Target, a plasmid stabilization system protein from Thermodesulfobacteriota: MGRALVISKKANAFIVSLPESQRKKIKEAVTRLLAGDFEGLDIKKLQPHPHDFRLRVSGVRILFTSEPERLFIFKAGLRGDVYK

Starting minibinder, 69 residues: MSAAEAEAEFEDAFRDLGDDEQDDVMYLVAMAQEIGSPEDRARFLRYFRRYSRRQRRAFLRYLRALEAQ

The two are predicted to dock like this:
């Protein structure tokens, strides 16, 4: 439990815009990630970068870089938002 | 080509991908907008070859439209 959470301005704006229930589930999942608890989380290692991952919660995708000292959320969105 | 046309072509070219591959495409768009090293560029290009010629053209046109905004 020593990793810092860093979030991009764009990703934060998207997450804040979500309904409370989705924001709560995202907060819970990210808190577990920071604590090193991956069990049951819908995580995919992204290609082609070696340390990038995608967490999916309630249809929301959270893209992050996992580093020893921090977890950096650099993009968040719904599936359709990527193409609009 | 207009931005709306580029977006429509992009959505059509990648419409039939499964959820995991759609996440990879989402990542490639984000990566292409912020490539910061020659190493990341080489990784992008190697992975990008997996898509069809039509998909690659649609992707690049979409990326150009985003950069023009």
């Amino acid at each position: 439990m020593g990793r810092a959470l860093v979030i991009s301005k764009k990703a934060n704006a998207f997450i804040v815009s979500l309904p409370e229930s989705q924001r709560k589930k995202i907060k819970e999942a990210v808190t577990r990630l920071l604590a090193g608890d991956f069990e049951g989380l819908d995580i995919k290692k992204l290609q082609p970068h070696p340390h990038d991952f995608r967490l999916r919660v309630s249809g929301v995708r959270i893209l992050f870089t996992s580093e020893p000292e921090r977890l950096f959320i650099f993009k968040a969105g719904l599936r359709g938002d990527v193409y609009k | 080509m207009s931005a709306a046309e580029a977006e429509a072509e992009f959505e059509d070219a990648f419409r039939d991908l499964g959820d995991d591959e759609q996440d990879d495409v989402m990542y490639l768009v984000a990566m292409a907008q912020e490539i910061g090293s020659p190493e990341d560029r080489a990784r992008f290009l190697r992975y990008f070859r997996r898509y069809s010629r039509r998909q690659r053209r649609a992707f690049l046109r979409y990326l150009r439209a985003l950069e023009a905004q």

The site spans the target's strands and nearby loops and helix. It includes a basic patch (K44, R54, R56, R61, R79), nonpolar side chains (L46, L63, F74, V82, Y83) and the Q47–P50 loop. The binder meets it mainly through helix 2. Nothing here is measured: structures and outcomes alike are computed predictions.

## Mutant 1

Binder R43, in helix 3, rests against target P48. What does R43Y do?

Result: Predicted affinity is essentially unchanged, and the starting design remains the running best. Tyrosine also rests on P48, apparently an adequate substitute here.

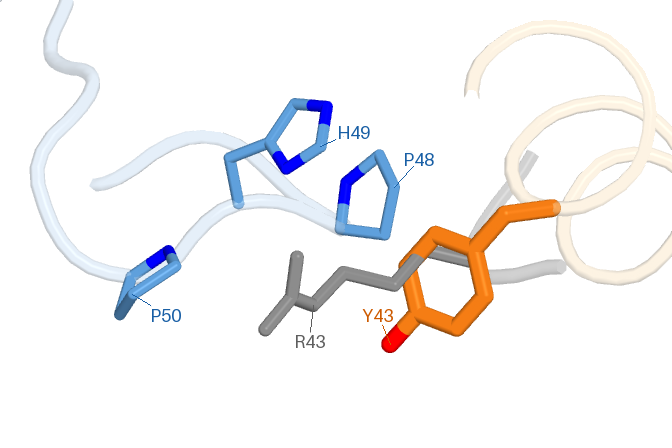
R43Y beside target P48, H49 and P50, with the old side chain gray, the new one orange and target residues blue. In every panel, a dashed line is a polar contact in that particular model; the description keeps to bonds found in a majority of the models.

## Mutant 2

Binder Q22, in helix 2, touches and hydrogen-bonds to target Y83, while R43 meets target P48. How does Q22Y+R43I fare?

Result: Computed binding goes down sharply, and no reliable pose emerges. Tyrosine may crowd Y83, but either change could be responsible.

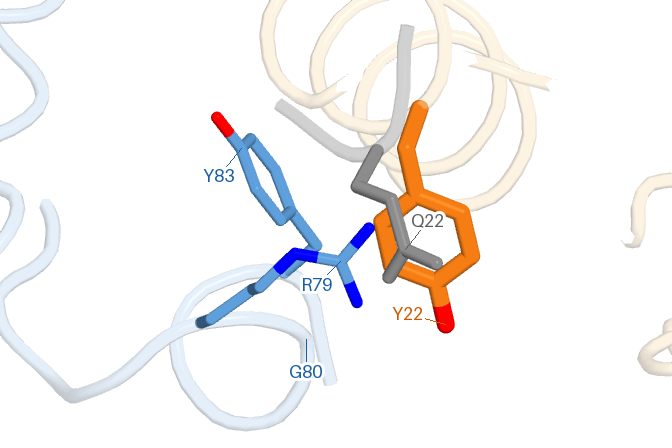
Q22Y with target R79, G80 and Y83.

## Mutant 3

In binder helix 2, M31 touches target P48 and Q33 has no lasting contact. What follows from M31R+Q33E?

Result: Computed binding goes up, giving a new running best. R31 lies against target H49, forms a salt bridge with D52 and hydrogen-bonds to T65, while binder E33 stays unengaged. The charge pairing plausibly helps, though neither change is tested alone.

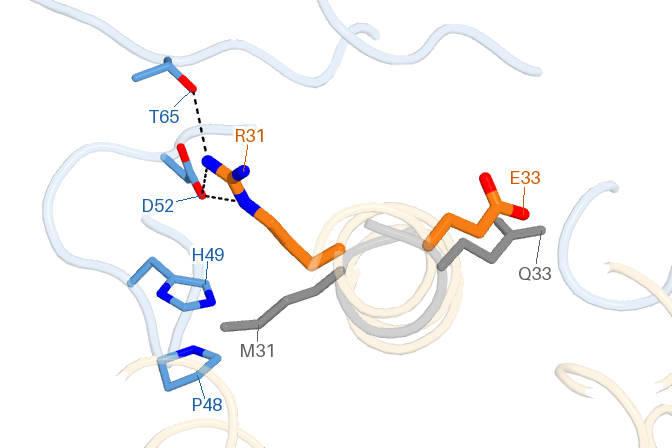
M31R+Q33E with target P48, H49, D52 and T65.

## Mutant 4

Binder V25, in helix 2, now sits against target V82. What happens with V25K?

Result: Predicted affinity is lower. Lysine still reaches V82, but its charge probably suits that nonpolar neighbor less well.

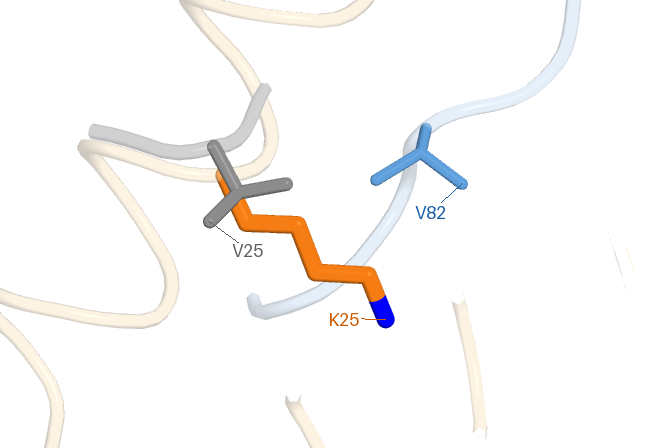
V25K beside target V82.

## Mutant 5

Binder M26, midway along helix 2, contacts target K75, G77 and V82. How does M26W compare?

Result: Predicted affinity is higher, and the change is kept. Tryptophan retains those partners and adds target R61, L63 and A76, suggesting that its broad ring fills this surface better.

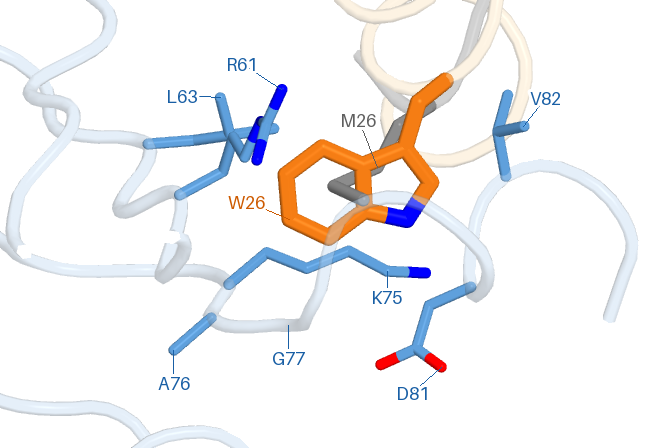
M26W among target R61, L63, K75, A76, G77, D81 and V82.

## Mutant 6

Binder G18, in the loop before helix 2, has no persistent target partner. What does G18E do?

Result: Computed binding goes up, making this the running best. E18 also lacks a partner, although binder W26 gains target D81. Direct contacts offer no explanation; longer-range attraction to the basic patch is possible.

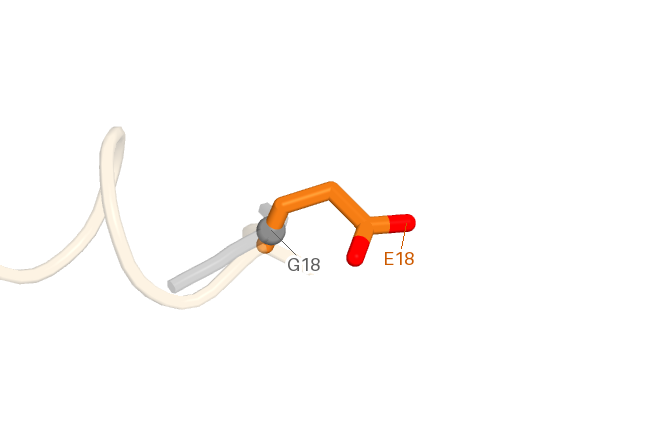
G18E, with no target residue near enough to draw.

## Mutant 7

In helix 2, binder D23 forms salt bridges with target R54 and R61. Binder R31 engages target H49, D52, T65 and F74. What about D23E+R31M?

Result: Predicted affinity is far lower. E23 keeps the bridges and reaches target Y83, M31 touches only target P48, and the pose shifts. Both the longer acid and the lost D52 pairing could contribute.

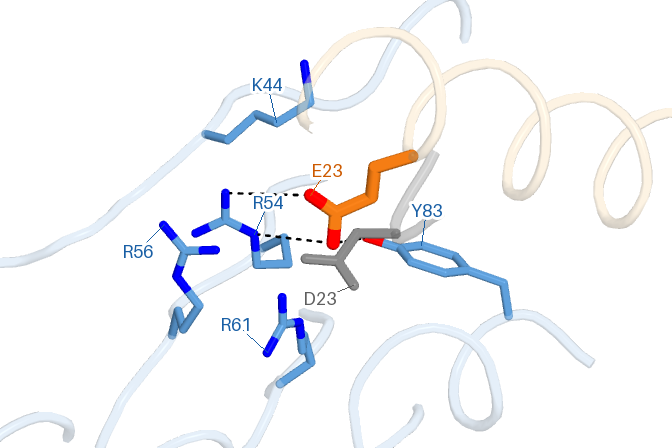
D23E with target K44, R54, R56, R61 and Y83.

## Mutant 8

Binder D23 lies against target R54 and R61, pairing with their charges. How does D23A fare?

Result: Computed binding goes down steeply, leaving no dependable pose. Alanine cannot form those salt bridges, which likely anchor helix 2.

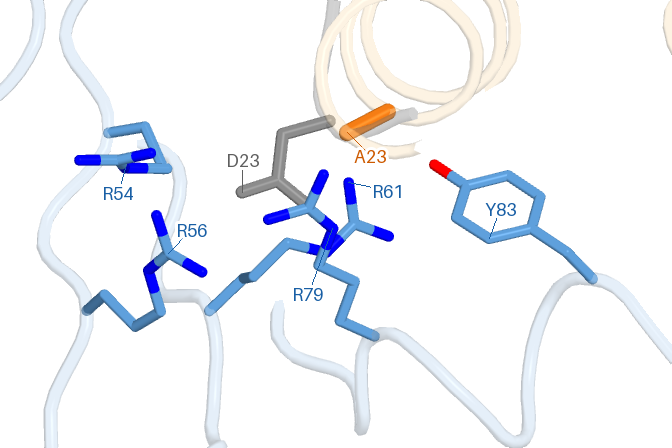
D23A with target R54, R56, R61, R79 and Y83.

## Mutant 9

Binder E11, in helix 1, touches target Y83, while E34, in the loop after helix 2, has no regular contact. What does E11A+E34I bring?

Result: Predicted affinity is higher, and both changes carry forward. A11 only grazes Y83, and I34 settles against target F74. That nonpolar contact may explain the gain, but the changes' effects cannot be separated.

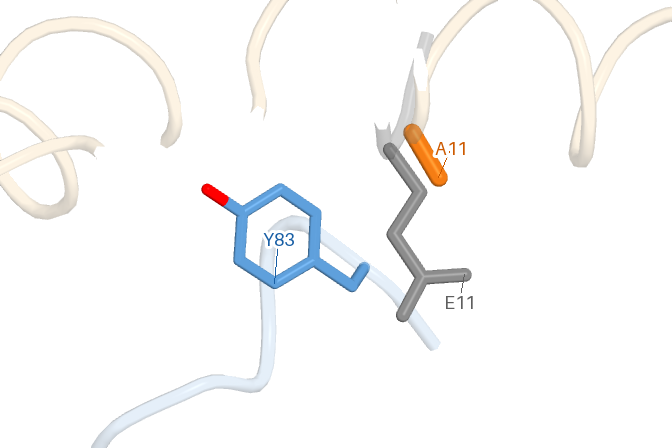
E11A beside target Y83.

## Mutant 10

Binder I35, in that same loop, has no consistent target contact. What happens with I35D?

Result: Computed binding goes down a long way. Aspartate merely brushes target H49, which explains little. Losing isoleucine might disturb the binder's own packing.

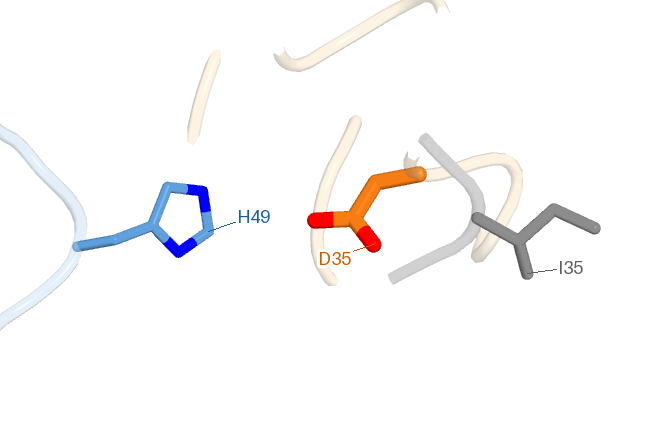
I35D near target H49.

## Mutant 11

Binder F14, in helix 1, shares a backbone hydrogen bond with target Y83. L28, in helix 2, skims target Q47 and P48. How does F14M+L28R compare?

Result: Predicted affinity is much lower. M14 loses touch with the target, while R28 meets P48 and hydrogen-bonds to the Q47 backbone. Binder D19 also loses its bridge to target R61, so one or both changes may unsettle the wider interface.

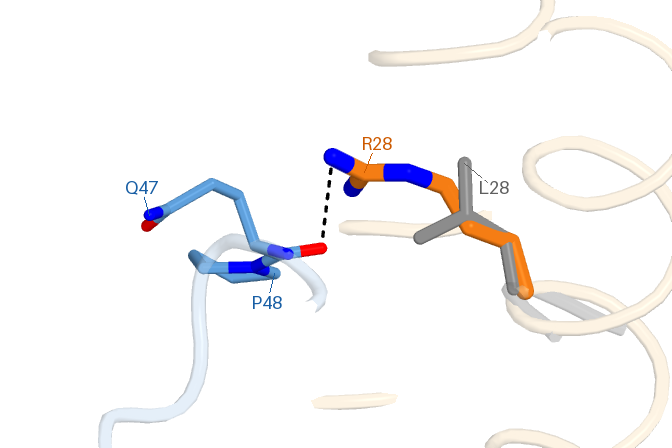
L28R beside target Q47 and P48.

## Mutant 12

Binder Q22 now contacts target V82 and Y83, and binder R43 lies along target P48, H49 and P50. What follows from Q22A+R43Y?

Result: Computed binding goes down heavily. A22 scarcely reaches target R79, V82 and Y83, while Y43 meets target Q47 and P48. Lost packing at either position could be the cause.

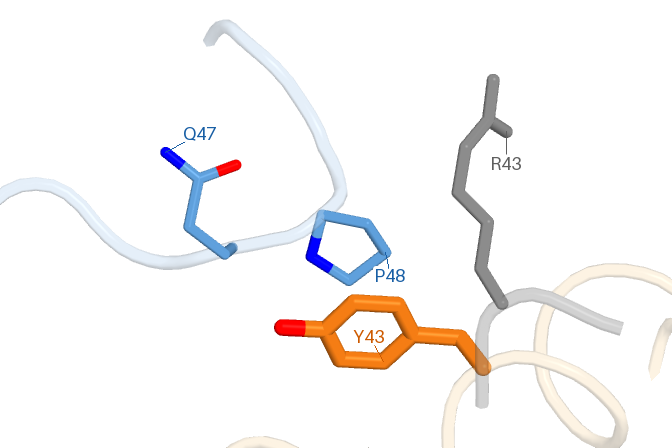
R43Y with target Q47 and P48, the old binder overlaid on the new pose.

## Mutant 13

With binder R43 spanning target P48, H49 and P50, what does R43Y alone do to the running best?

Result: Predicted affinity is far lower, even with Q22 intact. Tyrosine touches target Q47 and P48 but misses H49 and P50. In mutant 1, arginine contacts only P48, so it probably has more to lose now.

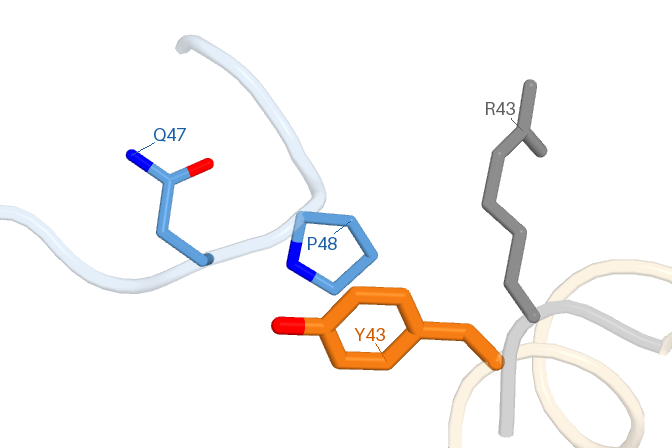
R43Y beside target Q47 and P48, with the old binder superimposed on the new pose.

## Mutant 14

In helix 2, binder Y27 contacts target L46, L63 and F74 and hydrogen-bonds to D52. Binder L28 lightly touches target Q47 and P48. How does Y27F+L28D fare?

Result: Computed binding goes down sharply, with no trustworthy pose. Phenylalanine lacks the hydroxyl for bonding to D52, and aspartate may destabilize the helix; neither effect is isolated.

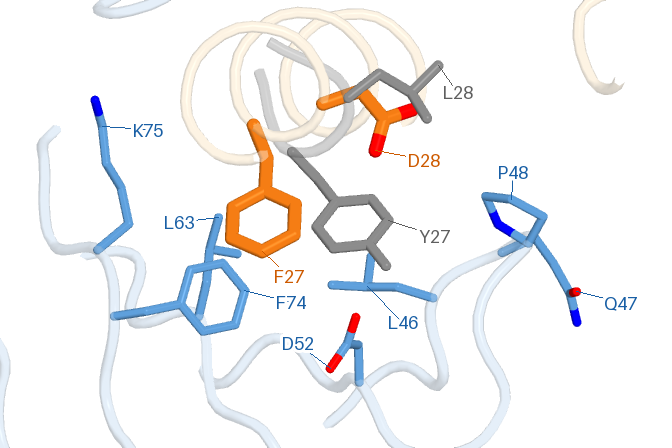
Y27F+L28D laid onto the earlier design's pose, with target L46, Q47, P48, D52, L63, F74 and K75.

## Mutant 15

Binder D23 pairs with target R54 and R61. What does D23E do by itself?

Result: Predicted affinity is much lower. Glutamate keeps those bridges and hydrogen-bonds to target Y83, but binder F14 loses its bond to Y83 and binder D19 its bridge to R61. Length seems to matter as well as charge.

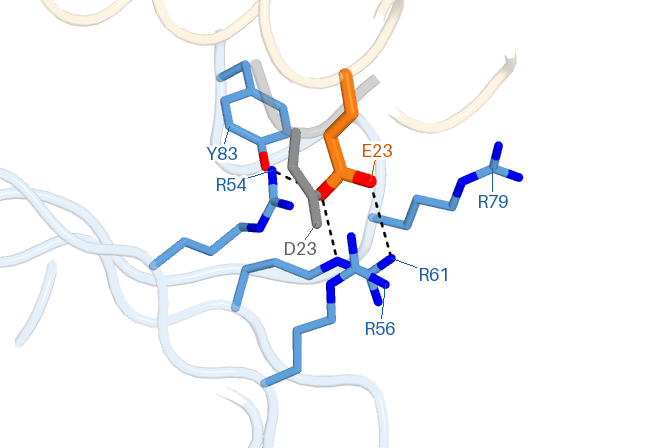
D23E among target R54, R56, R61, R79 and Y83.

## Mutant 16

Binder D40, in helix 3, touches target H49. What happens with D40L?

Result: Computed binding goes down greatly. Leucine finds no stable target contact, suggesting that a small polar group better suits this spot.

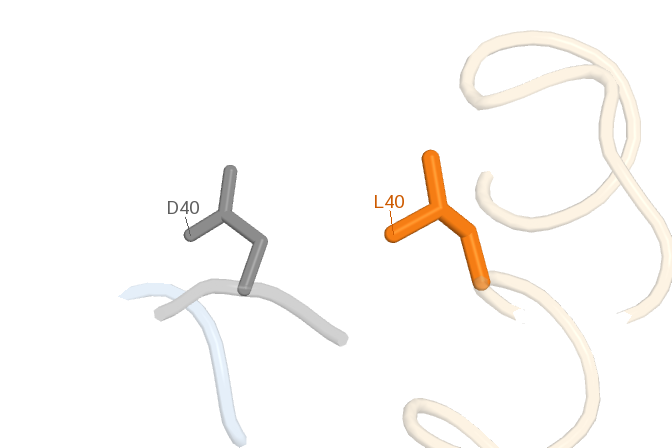
D40L, with the old binder overlaid on the new pose and no target residue near enough to draw.

## What this target wants

The overall best carries E11A+G18E+M26W+M31R+Q33E+E34I, and its predicted affinity is far higher than the starting design's.

Final sequence: MSAAEAEAEFADAFRDLEDDEQDDVWYLVARAEIIGSPEDRARFLRYFRRYSRRQRRAFLRYLRALEAQ

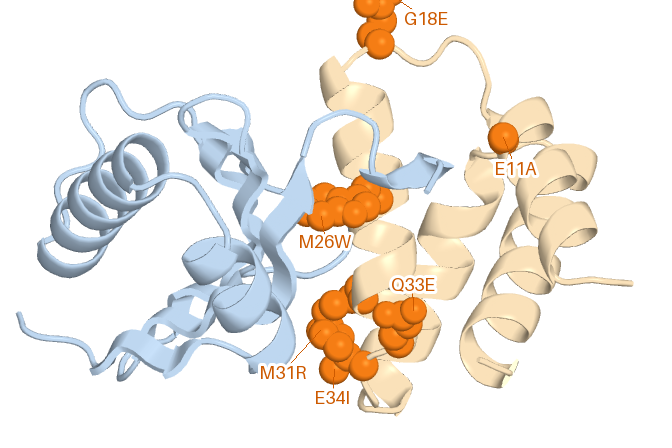
The final complex, target pale blue and binder pale orange, with side chains that differ from the start as orange spheres.

The predictions favor a binder whose helix 2 presents acids at 19, 20, 23 and 24 to the target's basic patch, specifically aspartate at 23. Further along, they favor nonpolar V25 against target V82, a broad tryptophan at 26, and Y27 and R31 as partners for target D52. Binder I34 covers target F74, while binder D40 and R43 meet the loop around target H49. Support for Y27, R31 and I34 comes only from paired changes.

The predictions also favor glutamate at 18 and isoleucine at 35, despite their lack of lasting target contacts. They argue against removing or lengthening the acid at 23, lysine at 25, aspartate at 35, leucine at 40, and tyrosine at 43 once arginine there spans the target loop.